# Swapping antibody side chains against a pentapeptide repeat protein

The target is a pentapeptide repeat-containing protein from Chryseobacterium, possibly a single domain of it.

Target sequence: MENRFNLYSAIREKSNYTAEDLPGFNETEFNNLVIRSLNLDDLISVKSRYSHVEFNGTSLYSAYFVQTSFQECIFQNVDFTKSNLNNTSFTLCSFISCSFASAEIMGAEITACSFRKCNFKDIIFCDNIIHDTQFEITDHSFSVINDNTEKNVVWLFDQKI

The site lay mostly on strands, with some loop residues, and mixed hydrophobic, polar and charged side chains. The binder was an antibody Fv, numbered sequentially along each chain.

Starting VH and VL: VH: EVKLVESGGDLVKPGGSLKLSCAASGFSFGFYWMSWVRQTPDKRLEWVATINFNSDDTYYPDSVKGRFTISRDNAKNTLYLQIDSLKSEDTAIYFCARLFVDSPMEYWGQGTSVTVSS VL: DIVMTQSPATLSVTPGDRVSLSCRASQTIDKRLHWYQQKSHESPRLLIKFVNHLESGIPSRFSGSGSGSDFTLSINSVEPEDVGVYYCQNNKDDQYTFGGGTKLEIK

Predicted complex (target, then binder):
């Protein structure tokens, strides 16, 4: 099924969406969109492609993005709490003041990305392939971060003294 | 190919104002942070302003805060620096630079020269 | 503002020498320390980011070390083309402050 409606217009007409309200997000391409101040909790968007998309002040709480790719996307003040991002691909993406609390990121490919002031509390972040990426993490308590293959990766953990 | 071209440098009097421009090409301008850095006659580098991709955040050192205003027009792929109440210490070559988020300045323009003299 | 102090101000060397350039921050900046090179009549060029990560196309004779507030740029065998000024730069806490530079000269 191909969804060709204007996602920007459709989302702005509703402030709260459920998985049943948003059936056109699977196996779909989204290009050149700004998604601002929306509640997209429980969104299911699998095997999809996002290119040049900005998510700003948006909730993706418990969202499911398995096998979805993101290229040149910006996530600013986005809540990924309890989301599933397994087998995703991120290329040239930035995450600014995002929460990944209790999220799962396993088997992802992360290339040329920046995580600035992101919360990784209770995250499962394993078996990822990571290149040319920096992580600035404000909280990593109770996190499981291991078995990642890294090249040119910087980790900056907030160590308040 | 990433290109950054500064313009608008001039000879100006103290107390005056000047607006510098930086034309960007070869990349998706609206997805990058931008900075202005000046080089004074003694060859010191001094950062003067940074702006994020959508202008929600701007940053300045204390030395120029209140006199310098960074702005951008993503539709025109152009970065700006407004300099008010010009002082002799503002004499410098002004470079624009591209950053990926809060990374270091990975690409620099050739600079534009500002001279403040009475 | 975080102050970056570089030493020495000038370093005169012979090709093939191993050299070290010092950079000190006025407070801890973690790994947010970067190095730039500026050759005569050119714009600055990023050499090393986050202490020890070489930019693409930078010769492997350049390396960086340090943490917290004390950092070093090393060139393990200086070549004539390395003449120029080297600047360190911090970018912690939304500041982007440069050191005063170290001028590298060939005797």
């Amino acid at each position: 099924m191909e969804n060709r409606f204007n996602l920007y217009s459709a989302i702005r007409e509703k402030s709260n969406y459920t998985a049943e309200d948003l059936p056109g997000f699977n196996e779909t391409e989204f290009n050149n969109l700004v998604i601002r101040s929306l509640n997209l909790d429980d969104l299911i968007s699998v095997k999809s492609r996002y290119s040049h998309v900005e998510f700003n002040g948006t909730s993706l709480y418990s969202a499911y993005f398995v096998q979805t790719s993101f290229q040149e996307c910006i996530f600013q003040n986005v809540d990924f709490t309890k989301s599933n991002l397994n087998n995703t691909s991120f290329t040239l993406c930035s995450f600014i003041s995002c929460s990944f609390a209790s999220a799962e990121i396993m088997g992802a490919e992360i290339t040329a990305c920046s995580f600035r002031k992101c919360n990784f509390k209770d995250i499962i972040f394993c078996d990822n392939i990571i290149h040319d990426t920096q992580f600035e993490i404000t909280d990593h308590s109770f996190s499981v971060i291991n078995d990642n293959t890294e090249k040119n990766v910087v980790w900056l953990f907030d160590q308040k003294i | 190919e990433v290109k950054l071209v500064e313009s608008g440098g001039d000879l100006v009097k103290p107390g005056g104002s000047l607006k510098l421009s930086c034309a960007a090409s070869g990349f998706s301008f609206g997805f990058y942070w931008m900075s202005w850095v000046r080089q004074t006659p003694d060859k010191r580098l001094e950062w003067v302003a940074t702006i994020n991709f959508n202008s929600d955040d701007t940053y300045y050192p204390d030395s120029v805060k209140g006199r310098f205003t960074i702005s951008r027009d993503n539709a025109k792929n152009t970065l700006y620096l407004q300099i008010d109440s010009l002082k002799s210490e503002d004499t410098a070559i002004y470079f624009c630079a591209r950053l990926f988020v809060d990374s270091p300045m990975e690409y620099w323009g050739q600079g534009t020269s500002v001279t403040v003299s009475s | 503002d975080i102050v970056m102090t570089q030493s020495p101000a000038t370093l005169s060397v012979t090709p093939g020498d191993r050299v070290s350039l010092s950079c000190r921050a006025s407070q801890t900046i973690d790994k947010r320390l970067h190095w730039y090179q500026q050759k005569s009549h050119e714009s600055p060029r990023l050499l090393i980011k986050f202490v020890n990560h070489l930019e693409s196309g930078i010769p492997s004779r350049f390396s960086g070390s340090g943490s917290g507030s004390d950092f070093t740029l090393s060139i393990n065998s200086v070549e004539p083309e390395d003449v120029g000024v080297y600047y360190c730069q911090n970018n912690k806490d939304d500041q982007y402050t440069f050191g005063g530079g170290t001028k590298l000269e060939i005797k």

All structures and binding changes here were computed, and none was confirmed by measurement. Each mutant was built on the baseline, the best design so far, and compared with it. Binder residues are marked VH or VL.

## 1. VH D57L/VL F50L

Predicted binding after VH D57L/VL F50L was greatly reduced. VH D57 had no steady contact, while VL F50 had rested against target Q134 and V154. The mutant could not be placed reliably on the target. Losing the broad aromatic ring may have mattered, but the swaps were not separated. The starting design remained the baseline.

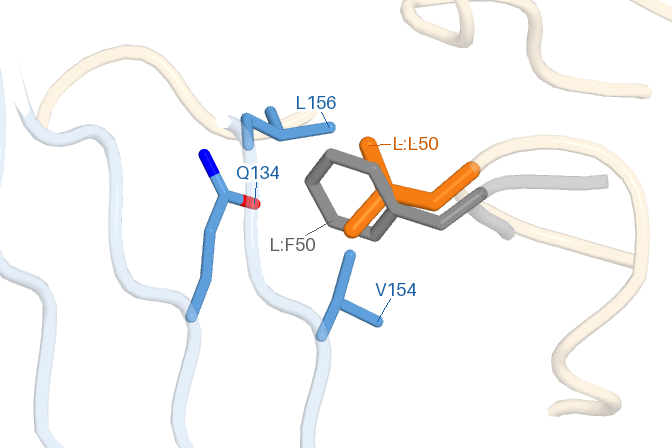
VL F50L beside target Q134, V154 and L156, with the old side chain gray, the new one orange and target residues blue. Only one of the repeated predictions is pictured each time, with dashes for its possible hydrogen bonds; some don't hold up in repeat predictions, and the text doesn't count them.

## 2. VH F100H

All told, VH F100H was predicted to bind far more strongly. In CDR-H3, phenylalanine had packed against target L92, C113 and S114. Histidine kept the C113 contact, and both touched and hydrogen-bonded to target S94. VH Y32 also gained a hydrogen bond to target E72, and the VH V101 backbone one to target S114. A smaller, polar ring probably suited this serine-lined patch better. This became the baseline.

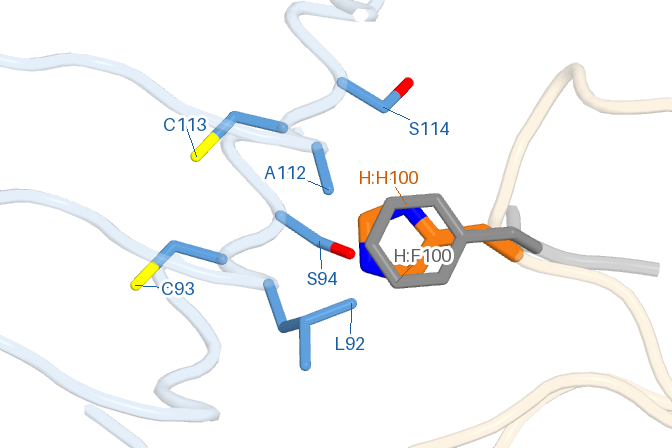
VH F100H near target L92, S94, C113 and S114.

## 3. VH Y32A/D102W

VH Y32A/D102W was predicted to bind much worse. VH Y32 had hydrogen-bonded to target E72, and VH D102 had formed a salt bridge with target R116, despite lying near the like-charged target E136. Neither new side chain could reproduce those bonds, which may explain why no dependable complex emerged. The baseline stood.

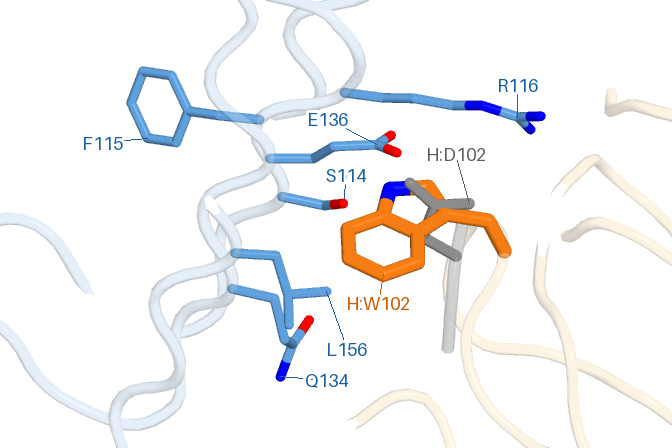
VH D102W near target R116, Q134 and E136.

## 4. VH N54Y/D102H

With VH N54Y/D102H, the binder was expected to bind far less strongly. VH N54 had only grazed target E54, N56 and Q76. Its replacement was bulkier, and histidine at VH 102 removed the charge paired with target R116. Either could explain the lack of a reliable pose, and both were dropped.

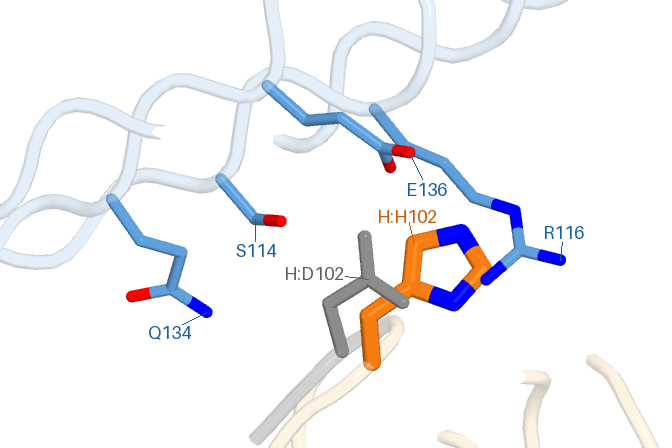
VH D102H overlaid on the baseline pose, near target R116, Q134 and E136.

## 5. VH V101H

The predicted verdict on VH V101H was a large loss. Valine had nestled against target S94, I96 and R116, with its backbone hydrogen-bonded to target S114 and Q134. The mutant's position was unresolved, suggesting that a larger, polar ring fitted poorly where the loop lay so close. Valine stayed.

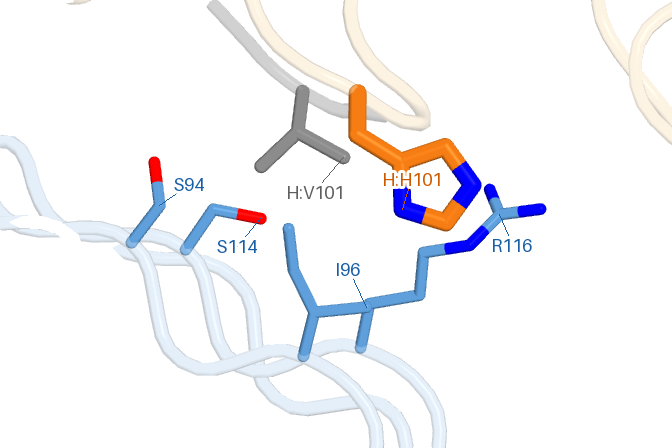
VH V101H overlaid on the baseline pose, near target S94, I96, S114 and R116.

## 6. VH W33F/H100K

After VH W33F/H100K, modelled binding was far looser. VH W33 had just brushed target R116, whereas VH H100 had contacted target S94 and C113. No trustworthy pose emerged. A long, charged lysine may have suited that uncharged patch badly, though the other swap could also have contributed. Neither was kept.

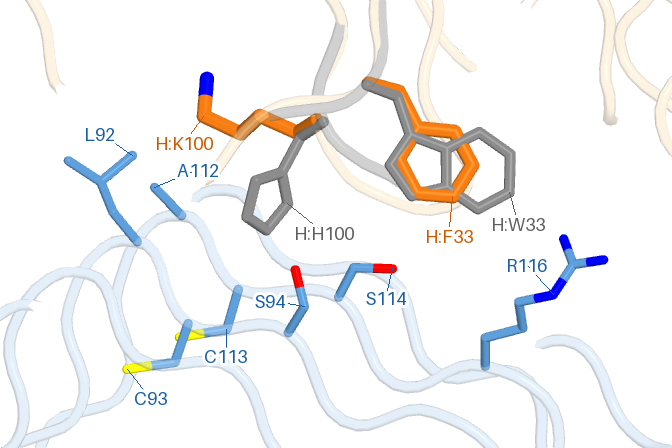
VH W33F/H100K overlaid on the baseline pose, near target S94, C113 and R116.

## 7. VH S28E/VL F50A

Predicted binding after VH S28E/VL F50A fell sharply. VH S28 had hydrogen-bonded to target H52, and VL F50 had covered target Q134 and V154. Alanine offered little packing surface, while glutamate added length and charge. The mutant had no well-defined placement, and the baseline held.

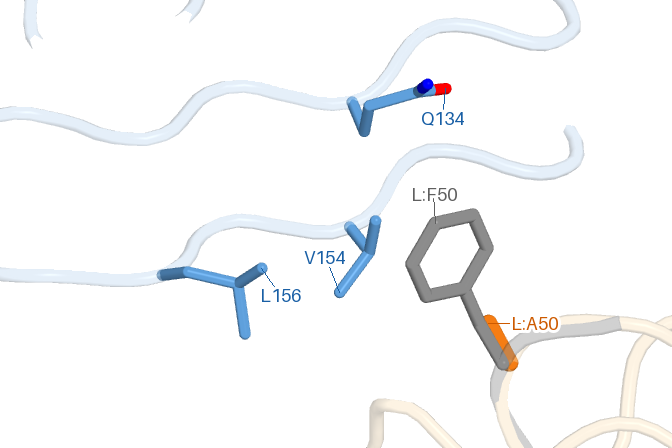
VL F50A overlaid on the baseline pose, near target Q134, V154 and L156.

## 8. VH L99Q

All told, VH L99Q was predicted to bind about the same. Neither leucine nor glutamine made steady contact from this CDR-H3 position. Neighbouring VH H100 lost its hydrogen bond and packing with target S94, at no evident net cost. The swap was not adopted here.

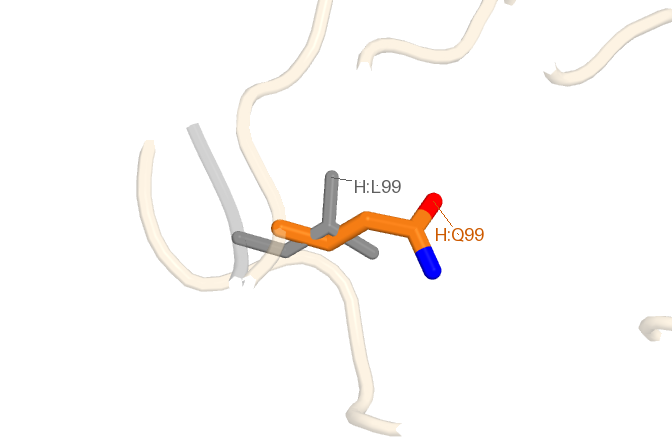
VH L99Q, with no target residue close enough to be drawn.

## 9. VH E106D/VL H53Q

VH E106D/VL H53Q was predicted to bind better. VH 106 had no steady contact before or after. In CDR-L2, histidine had touched target N152, V153 and V154, while glutamine touched only N152.

Elsewhere, VH S28 gained a hydrogen bond to target E72 as VH Y32 lost its own. VH W33 settled against target R116, and VH H100 traded target S94 for L92. These shifts did not clearly explain the gain or credit either swap. Both entered the baseline.

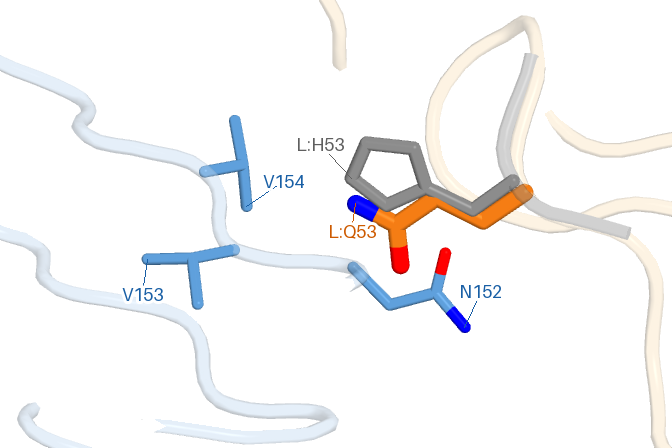
VL H53Q near target N152, V153 and V154.

## 10. VH F53Y/VL R32N

With VH F53Y/VL R32N, expected binding was much weaker. VH F53 had lain against target I74, Q76 and I96, and VL R32 had salt-bridged target E136 and touched L156. The mutant could not be positioned with confidence. A hydroxyl near the isoleucines, the lost charge pair, or both may have been responsible. The baseline was retained.

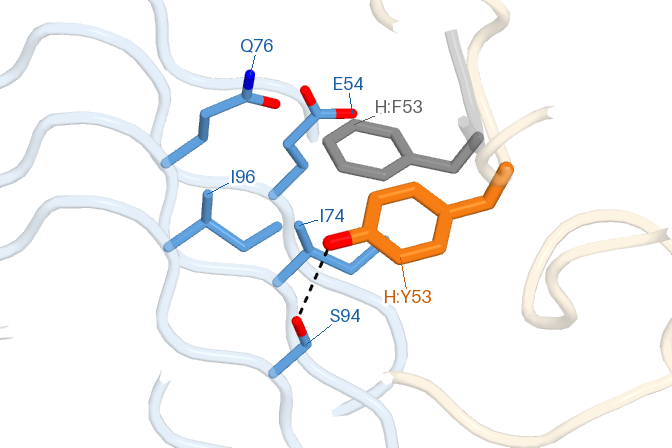
VH F53Y near target I74, Q76 and I96.

## 11. VH H100Q/VL D94E

The computed verdict on VH H100Q/VL D94E was a heavy loss. VH H100 had packed against target L92 and C113, and VL D94 had salt-bridged target R116. No reliable complex formed in the prediction. Keeping polarity and charge was apparently insufficient, so ring shape or side-chain reach may have mattered. Both swaps were discarded.

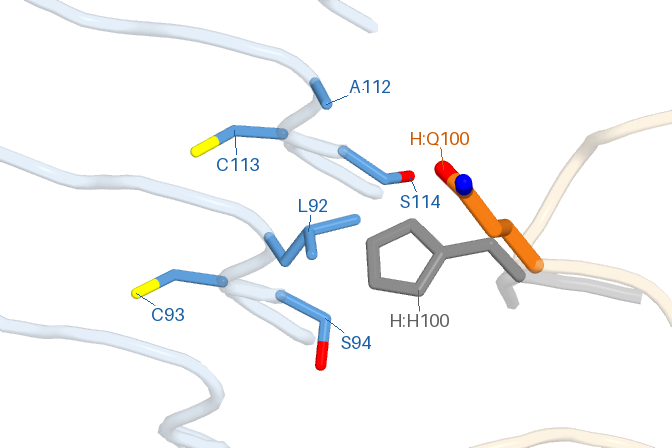
VH H100Q overlaid on the baseline pose, near target L92, S94 and C113.

## 12. VH F31W/W33F

After VH F31W/W33F, predicted binding was far looser. In CDR-H1, the new tryptophan kept phenylalanine's contacts with target H52, E72, C73 and I74, added V53, and hydrogen-bonded to the E72 backbone. VH 33 moved from target R116 to I96, and VH H100 exchanged target L92 for a hydrogen bond to S94. The contacts did not account for so large a loss, a reminder that added contacts need not help. The baseline stood.

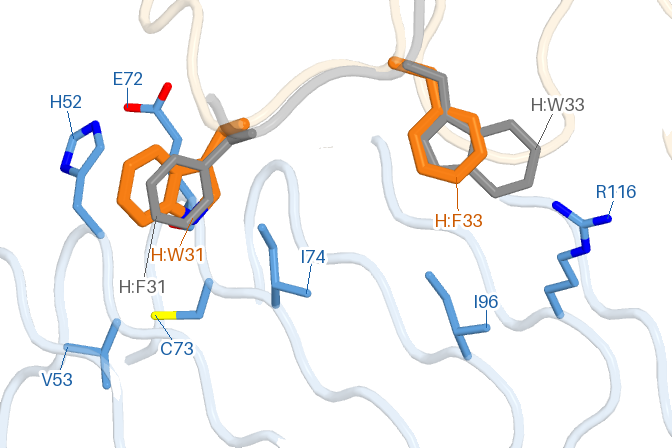
VH F31W/W33F near target H52, E72, I74, I96 and R116.

## 13. VH F53T/V101W

Modelled binding after VH F53T/V101W dropped steeply. Threonine offered less surface than the ring that had covered target I74, Q76 and I96. Tryptophan may have crowded the spot where valine met target S114 and R116, as histidine might have done in mutant 5. The pose was indeterminate, and neither swap was kept.

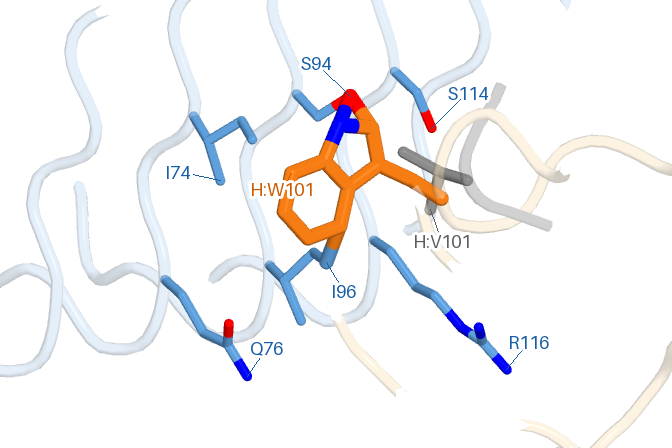
VH V101W near target I96, S114 and R116.

## 14. VH F31L/L99Q

All told, VH F31L/L99Q was predicted to bind more strongly. Leucine at VH 31 kept target E72 and I74, gave up H52 and C73, and reached L92. VH 99 still made no steady contact. VH H100 regained its hydrogen bond to target S94, while VH S28 lost one to target H52.

Leucine may have fitted well between target I74 and L92. VH L99Q alone had been neutral, but on an earlier baseline, so the credit remained uncertain. Both swaps were carried forward.

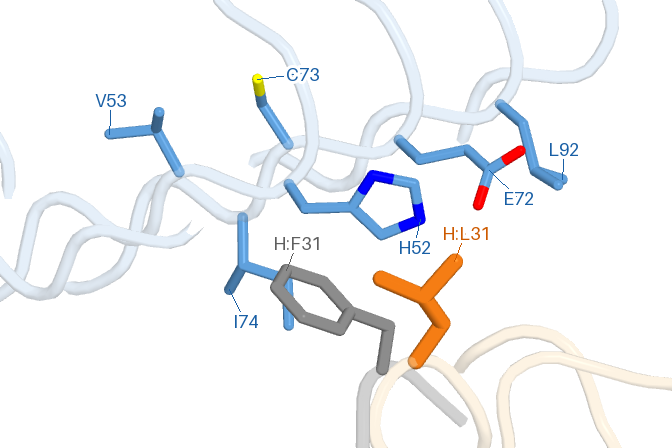
VH F31L near target H52, E72, I74 and L92.

## 15. VL F50K

VL F50K was predicted to bind much worse. Phenylalanine had pressed against target Q134 and V154, and with lysine no convincing pose remained. This lone swap suggested that the patch preferred a broad hydrophobic ring, consistent with the paired leucine and alanine swaps in mutants 1 and 7. Phenylalanine stayed.

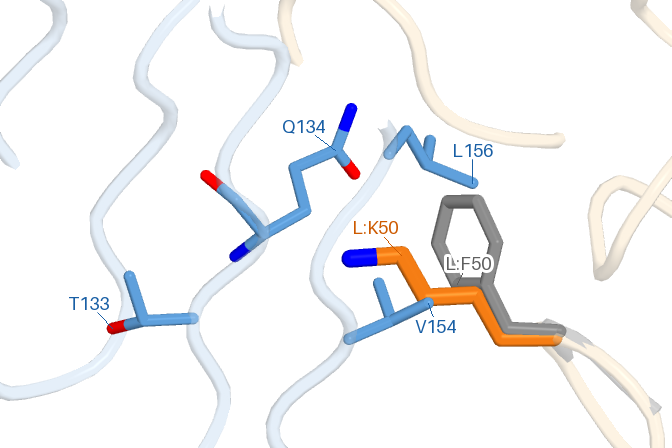
VL F50K overlaid on the baseline pose, near target Q134, V154 and L156.

## What this target wants from a binder

The best design was mutant 14, carrying VH F31L/L99Q/F100H/E106D and VL H53Q. It was predicted to bind far better than the start, with a confidently modelled interface.

Final VH and VL: VH: EVKLVESGGDLVKPGGSLKLSCAASGFSFGLYWMSWVRQTPDKRLEWVATINFNSDDTYYPDSVKGRFTISRDNAKNTLYLQIDSLKSEDTAIYFCARQHVDSPMDYWGQGTSVTVSS VL: DIVMTQSPATLSVTPGDRVSLSCRASQTIDKRLHWYQQKSHESPRLLIKFVNQLESGIPSRFSGSGSGSDFTLSINSVEPEDVGVYYCQNNKDDQYTFGGGTKLEIK

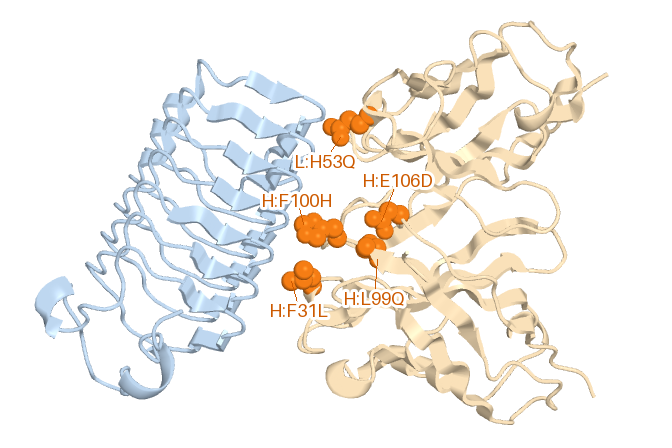
The final complex, with the target pale blue, the binder pale orange and side chains that differ from the start as orange spheres.

The clearest preferences in the predictions came from single swaps: histidine over phenylalanine at VH 100, beside target L92, S94 and C113; compact valine at VH 101, against target I96, S114 and R116; and phenylalanine at VL 50, on target Q134 and V154.

On the weaker evidence of paired swaps, the predictions favored leucine at VH 31 and phenylalanine at VH 53 around target I74, and tryptophan at VH 33 against target R116. They also favored keeping the charge pairs: VH D102 and VL D94 with target R116, and VL R32 with target E136.

They argued against enlarging VH 101, removing the VL 50 ring and, less certainly, altering those salt bridges or putting lysine or glutamine at VH 100.